Designing a small binder for a Neiella lipoprotein

The target, an ABC-type transport auxiliary lipoprotein component domain-containing protein: MNALKIYAAMLAATLVIGCASPPQQPNQYSLIASPVELNGVTNSSLSGLLEVRRVLVADYLNDPRIMAQVGDNQLISLPRQRWASPLAGELSALTVETFARALPDVKVLAGSSPEQETMVLEIEVNRFHLISDSQLRVAGRYQLKQPDGNYITGQFQREASFVANNYDDAVDQMRTIWIDEMTRIAGDLK

The starting 66-residue binder: SEEDVRRTLAEADQAYFAATGKTDSFSKKFNLELALAQAVKDVEEGKDLDETMRNLYRSIDAVLAS

Folding the sequences together gives this model.
């Protein structure tokens, strides 16, 4: 009788079936999953049209993974942490919403406007990454074409802390910095 | 080979996932993901796969012991 041997062989075969588990799916983060909430309006007397051009990002920010800095000069992509959509698009949408909320009498347009008297905002993001388990960096520059054809330019550089709890806290702080900087720019418009 | 690369990346991901189960510290989990990120970069740059995995296990051990 070999029933016990057959059962043991079947049990041993099931025990030696090694499984290469599939890689875990990365976490995805969005800057626009929640609505923008501001404390009041920034320039309630301003009216007209504002075109927000698509935000330009540094080449390393075209990687869909969230970037982290190691030491002074190395950037590495986090394999398990991704933006839900291309960062340029995320920031463009966040910018449009922030300006629309900050400037209630201004019609804020995403993309091209056929009207020559439209204010035009262009933003370049040079840094948008983690620098440690509790620190992050956001930096960029902007230019605003006024209706008379003159330009206003500026820049912003922020290093900030986040609560080292999870990546949601880091993304929330980067989002907050962006909203604050866009609100400041909106307040300087004339 | 392409199969060896794919198998190495799967092993690296599994080692990372197992290590994250050994700690509740966000700081350690962050550093474990940096270790995985370095291994992925090393593979993408065509570095020796066995050495890449040895370096990853060493880094994981260092993070968990910290």
């Amino acid at each position: 009788m070999n029933a016990l041997k057959i059962y043991a062989a079947m049990l041993a075969a099931t025990l030696v079936i090694g499984c290469a588990s599939p890689p875990q799916q990365p976490n995805q983060y969005s800057l626009i999953a929640s609505p923008v909430e501001l404390n009041g309006v920034t320039n309630s007397s301003l009216s007209g049209l504002l075109e927000v051009r698509r935000v330009l990002v540094a080449d390393y920010l075209n990687d869909p993974r969230i970037m982290a800095q190691v030491g002074d000069n190395q950037l590495i992509s986090l394999p398990r942490q991704r933006w839900a959509s291309p960062l340029a698009g995320e920031l463009s949408a966040l910018t449009v919403e922030t300006f629309a909320r900050a400037l209630p009498d201004v019609k804020v347009l995403a993309g091209s406007s056929p009207e020559q008297e439209t204010m035009v905002l262009e933003i370049e993001v040079n840094r948008f990454h983690l620098i440690s388990d509790s620190q992050l960096r956001v930096a960029g520059r902007y230019q605003l074409k006024q209706p008379d054809g003159n330009y206003i330019t500026g820049q912003f550089q922020r290093e900030a802390s986040f609560v080292a709890n999870n990546y949601d806290d880091a993304v929330d702080q980067m989002r907050t910095i962006w909203i604050d900087e866009m609100t400041r720019i909106a307040g300087d418009l004339k | 080979s392409e199969e060896d690369v794919r198998r190495t990346l799967a092993e690296a991901d599994q080692a990372y996932f197992a290590a994250t189960g050994k700690t509740d510290s966000f700081s350690k989990k962050f550093n474990l993901e940096l270790a995985l990120a370095q291994a992925v970069k090393d593979v993408e740059e065509g570095k020796d796969l066995d050495e890449t995995m040895r370096n990853l296990y060493r880094s994981i051990d260092a993070v968990l012991a910290s």

The site on the target spans strand residues, including Val70, Gln74, Ile76 and Gln81, loop residues, including Gln24, Arg65, Pro79, Arg80 and Asp133, and helical Tyr167. All structures and binding effects here come from computation, not experiment. Mutations are always in the binder, and each design is compared with the reference, the best design so far.

Q: Gln14 in helix 1 grazes the target's Ala20 and Ser21, while Phe30 in helix 2 rests on its Ser132, Asp133 and Tyr167. Is Q14L+F30R predicted to be neutral for binding?

A: No, it is strongly detrimental, and no reliable pose emerges. Putting a charge in place of a packed ring may be costly, though Leu14 could contribute.

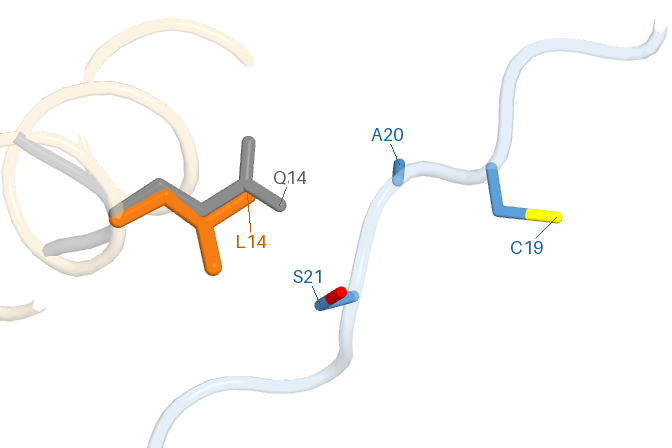
Q14L overlaid on the reference pose near target Cys19, Ala20 and Ser21, with the old side chain gray, the new orange and the target blue. Each close-up shows one of several predicted models, with close polar atoms joined by dashes; only those that persist from model to model count as bonds in the text.

Q: Glu33 in helix 2 lies along target residues Leu78 to Gln81, hydrogen bonding to Gln81, Tyr167 and the Arg80 backbone. Claim: E33F improves predicted binding. Agree or disagree?

A: Disagree; it fares far worse, with no dependable placement. Phenylalanine's ring cannot make those hydrogen bonds, which probably explains the loss.

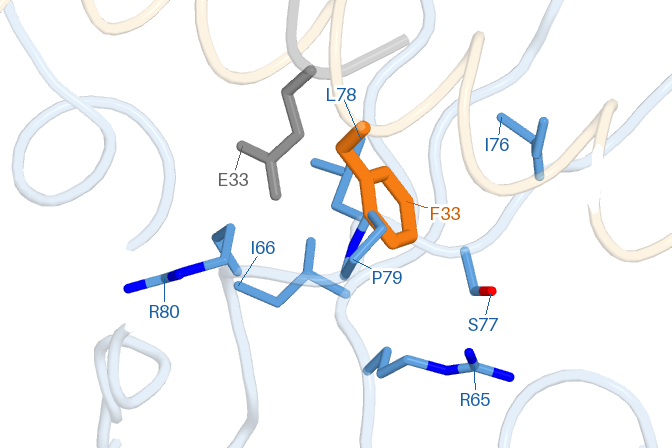
E33F overlaid on the reference pose near target Leu78, Pro79 and Arg80.

Q: In helix 2, Ala37 sits against the target's Ile76 and Pro79, Gln38 touches Ile76 and hydrogen bonds to Gln74, and Lys41 skims both Gln74 and Ile76. Which way, if any, does A37M+Q38Y+K41R move predicted binding?

A: Sharply downward, leaving the pose uncertain. Methionine may overfill alanine's space, but the mutations cannot be separated.

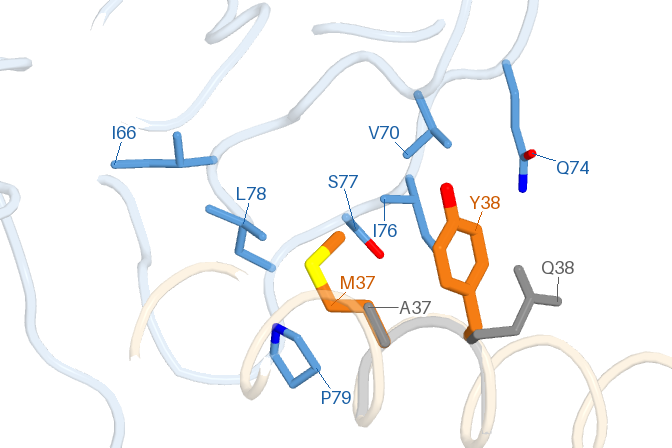
A37M+Q38Y overlaid on the reference pose near target Gln74, Ile76 and Pro79.

Q: Phe26, early in helix 2, covers the target's Asp133 and Ala164 through Tyr167. Is F26P a predicted gain, a loss or neutral?

A: A gain, and it becomes the reference. Pro26 touches only Ala164, and several interactions elsewhere disappear, so contacts do not explain the result. Proline often suits a helix's first turn, which may help.

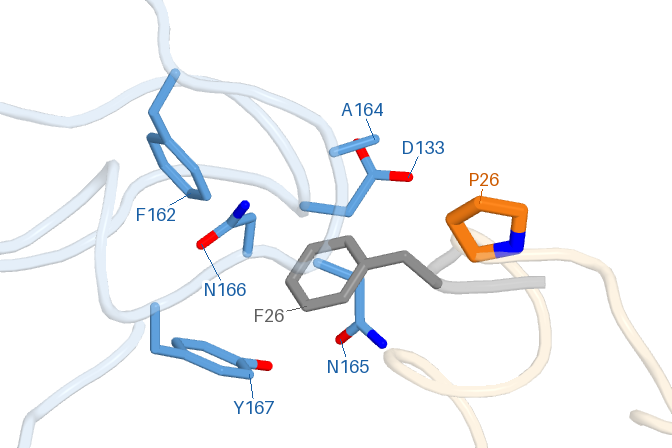
F26P beside target Asp133, Ala164, Asn165 and Tyr167.

Q: Phe30 now meets the target's Ser132 and Asp133, and Leu36 in helix 2 meets its Pro79 and Arg80. Is F30W+L36Y expected to bind less well than the reference?

A: No, better, and both mutations carry forward. Trp30 additionally reaches the target's Ala68, Leu78, Leu130 and Tyr167, while Tyr36 keeps Pro79. Binder Glu33 regains its hydrogen bond to Tyr167 but loses the one to Arg80. The larger indole plausibly fills a hydrophobic patch, although its effect is not isolated.

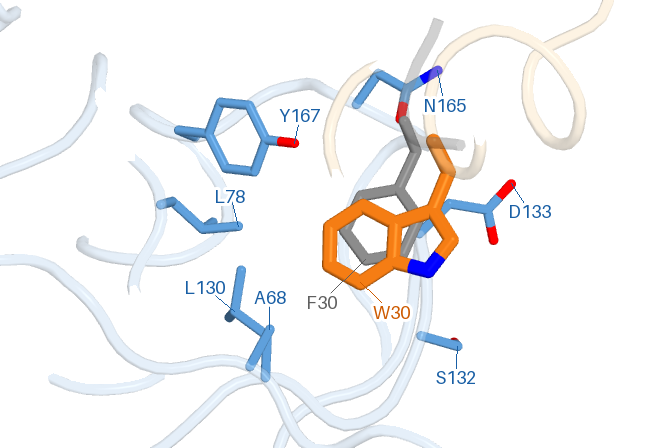
F30W among target Ala68, Leu78, Leu130 and Tyr167.

Q: Asp13 in helix 1 contacts the target's Pro23 and Gln24 backbone and forms a salt bridge with its Arg80. Pro26 touches target Ala164 and Asn165, and Tyr36 target Pro79. Is D13E+P26F+Y36L neutral in the prediction?

A: No, detrimental. Glu13 retains only the salt bridge, Phe26 meets Ala164 and Asn165, and Leu36 meets Pro79 and Arg80. Undoing two previously adopted mutations is the likeliest cause.

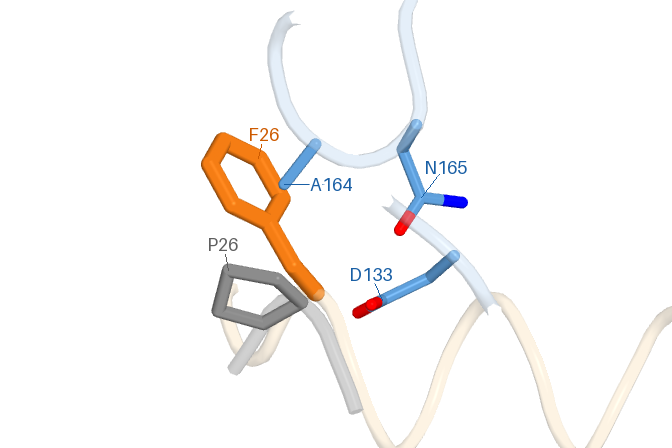
P26F beside target Asp133, Ala164 and Asn165.

Q: Ile60 in helix 3 makes no lasting contact with the target. Claim: I60L is a better predicted binder. Agree or disagree?

A: Disagree; it is about equal, and the reference stands. Leu60 also stays off the target, so this conservative swap presumably matters little.

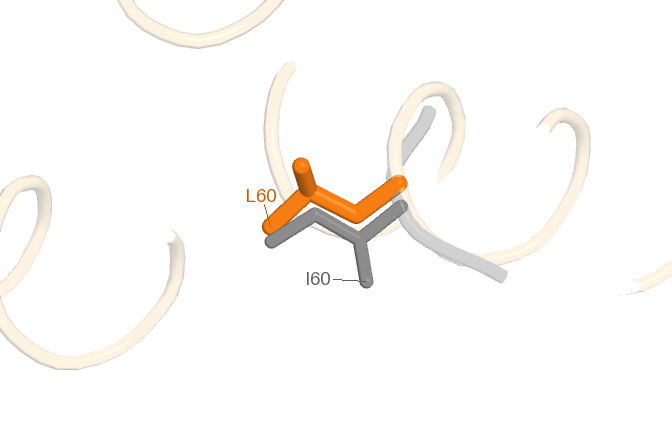
I60L, with no target residue near enough to draw.

Q: Gln14 brushes target residues Cys19 to Pro22, Tyr36 rests on the target's Pro79, and Ala37 on its Ile76 and Pro79. Where does Q14S+Y36V+A37H send predicted binding?

A: Far downward, with no trustworthy pose. Enlarging Ala37 is again a suspect, though valine's poor helix propensity could also hurt.

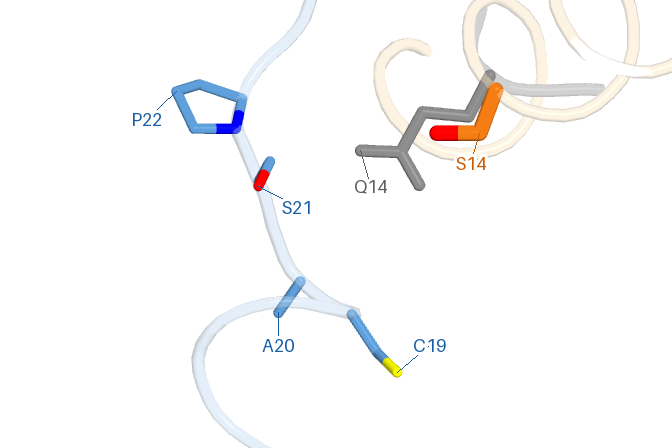
Q14S overlaid on the reference pose near target Cys19 to Pro22.

Q: Trp30 spreads across the target's patch around Leu130 and Tyr167, and Leu34 in helix 2 touches its Val70. Does W30I+L34A count as a predicted gain, a loss or neutral?

A: A large loss, without a settled pose. Both side chains shrink, probably leaving hydrophobic surface uncovered.

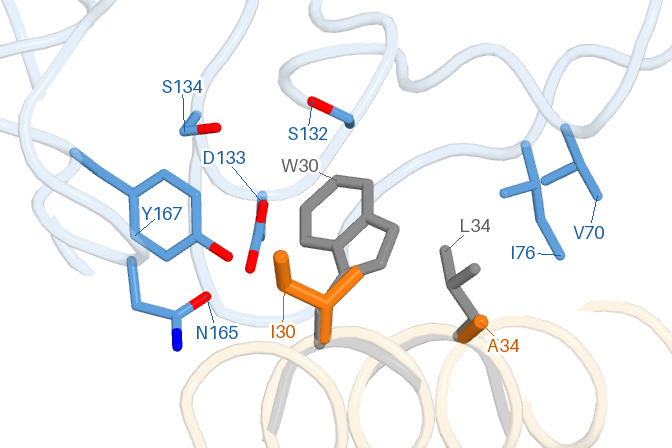
W30I+L34A overlaid on the reference pose near target Val70, Ser132 and Tyr167.

Q: Asp13 pairs with the target's Arg80, Phe17 in helix 1 leans on that arginine, and Gln38 touches target Ile76. Does D13A+F17Q+Q38K bind less well in the model?

A: Yes, less well. Ala13 loses steady contact, Gln17 only grazes the target's Gln24, and Lys38 hardly reaches Ile76. Losing both charge pairing and packing at Arg80 is a plausible reason.

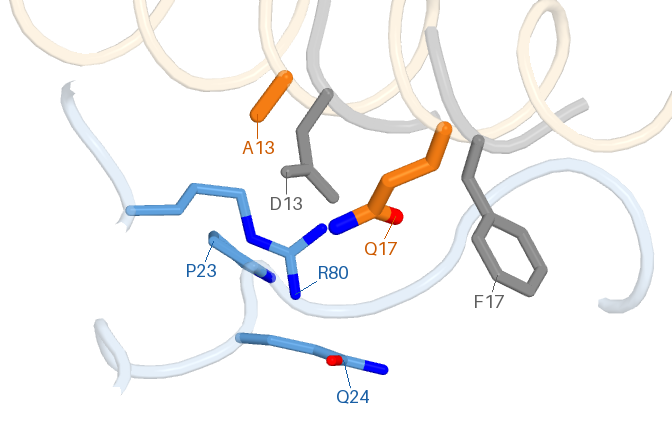
D13A+F17Q beside target Pro23, Gln24 and Arg80.

Q: Glu33 now touches the target's Leu78 and hydrogen bonds to its Gln81 and Tyr167. Is E33Y expected to be neutral?

A: No, it is severely detrimental, and no convincing pose is found. Tyrosine can hydrogen bond yet fares like phenylalanine, suggesting that the spot needs glutamate's carboxylate or cannot hold a ring.

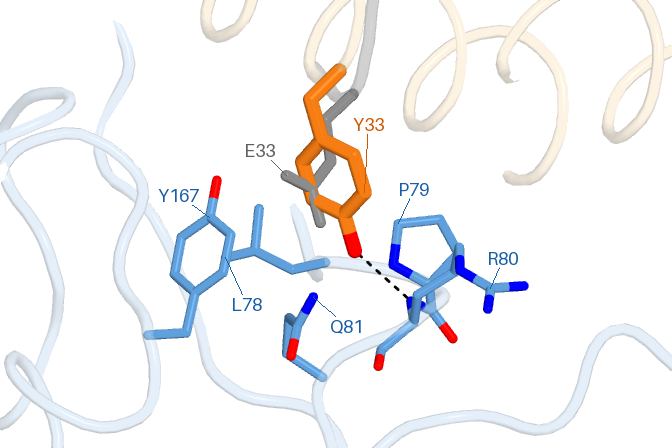
E33Y near target Leu78, Gln81 and Tyr167.

Q: Trp30 covers the target's Leu130 patch, while Tyr36 and Val40 in helix 2 share its Pro79. Claim: W30Y+Y36W+V40M should bind better. Agree or disagree?

A: Disagree; predicted binding is much worse and the pose is unresolved. Added bulk may crowd Pro79, or tyrosine's hydroxyl may suit the patch poorly.

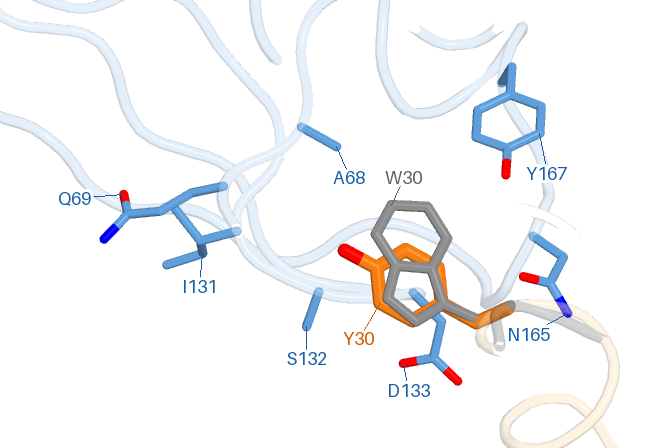
W30Y overlaid on the reference pose near target Ala68, Ser132 and Tyr167.

Q: Phe17 lies on the target's Arg80, Thr20 in helix 1 has no stable target contact, and Gln38 meets target Ile76. In what direction, if any, does F17L+T20R+Q38F shift predicted binding?

A: Upward, giving a new reference. Leu17 contacts the target's Gln24 and Arg80, Arg20 skims its Asn165, and Phe38 spans its Val70, Gln74 and Ile76. Binder Tyr36 also reaches Arg80. A flat ring seems suited to that largely nonpolar strand surface, but the gain belongs to the trio.

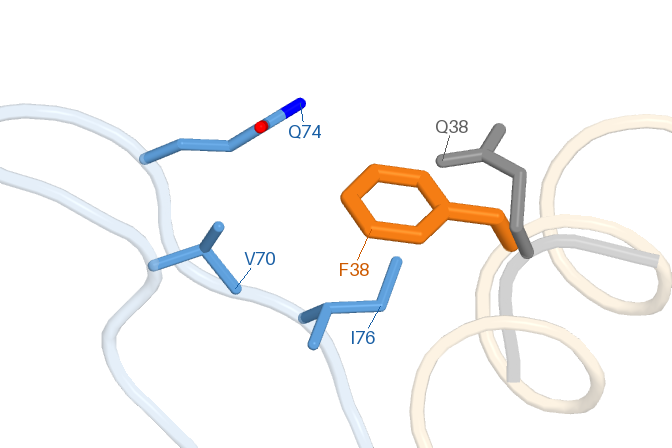
Q38F against target Val70, Gln74 and Ile76.

Q: Tyr16 in helix 1 rests on the target's Arg80, and Phe38 on its Val70, Gln74 and Ile76. How should Y16W+F38I be labelled: predicted gain, loss or neutral?

A: Loss. Trp16 keeps Arg80, but binder Leu17 and Tyr36 lose it, and Ile38 reaches only Ile76. Reduced coverage in either place could be responsible.

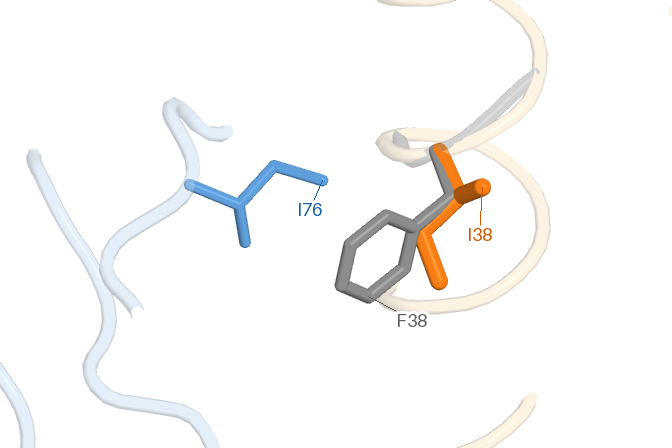
F38I beside target Ile76, with the old binder overlaid on the new pose.

Q: Leu17 touches the target's Gln24 and Arg80, and Glu44 in helix 2 forms a salt bridge with its Arg65. Is L17F+E44Q predicted to bind less well?

A: Yes, less well. The binder shifts, and both new residues only brush those partners. Neutral glutamine cannot keep the salt bridge, though the bulkier Phe17 may share the blame.

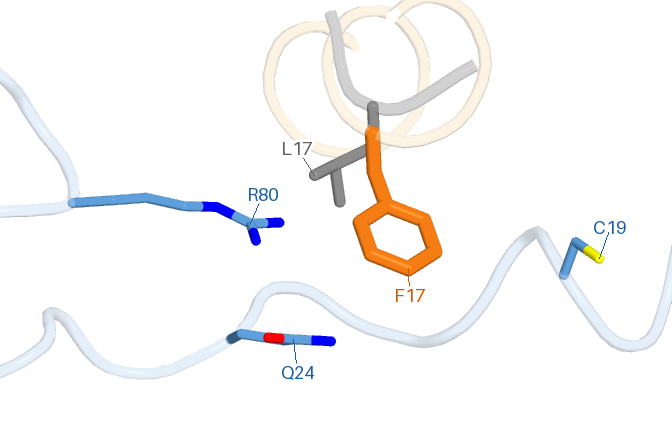
L17F beside target Gln24 and Arg80.

Q: Asp13 pairs with the target's Arg80, and Arg20 lightly touches its Asn165. Is D13E+R20A neutral for modelled binding?

A: Yes, roughly neutral, so the reference stays. Glu13 keeps the salt bridge and adds contacts with the target's Pro23 and Gln24, while Ala20 makes no steady contact. Either acid apparently serves, and Arg20 looks dispensable.

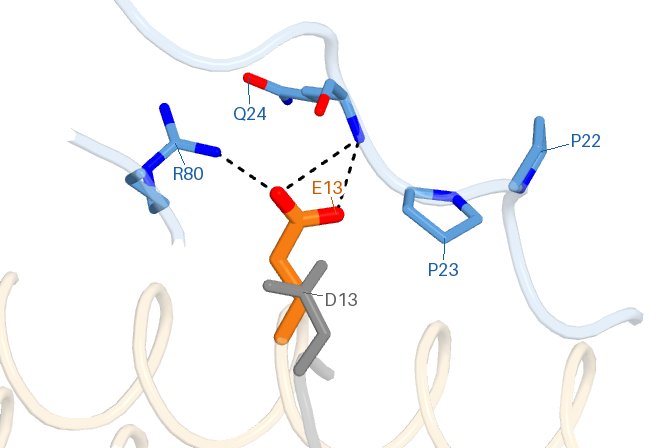
D13E beside target Pro23, Gln24 and Arg80.

The best design overall is F17L+T20R+F26P+F30W+L36Y+Q38F, predicted to bind far better than the start, with a confident interface: SEEDVRRTLAEADQAYLAARGKTDSPSKKWNLELAYAFAVKDVEEGKDLDETMRNLYRSIDAVLAS

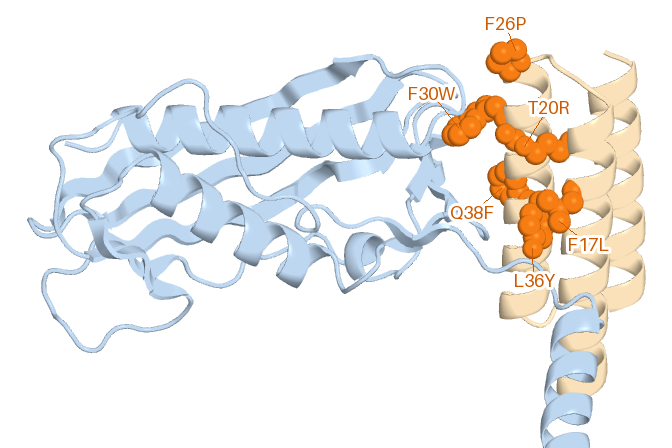
The final complex, with the target pale blue, the binder pale orange and mutated side chains as orange spheres.

The predictions favor an interface carried mainly by binder helix 2. The clearest preferences, from single mutations, are proline over phenylalanine at 26 and glutamate over aromatics at 33, facing the target's Gln81 and Tyr167.

Combined mutations more tentatively favor tryptophan at 30 on the target's Leu130 patch, leucine at 34 and phenylalanine at 38 over its Val70, and tyrosine at 36 with small Ala37 by its Pro79. They also favor acids at 13 and 44 opposite the target's Arg80 and Arg65, with Tyr16 and Leu17 against Arg80. They argue against removing those charges, enlarging position 37, or putting charged or smaller side chains at 30.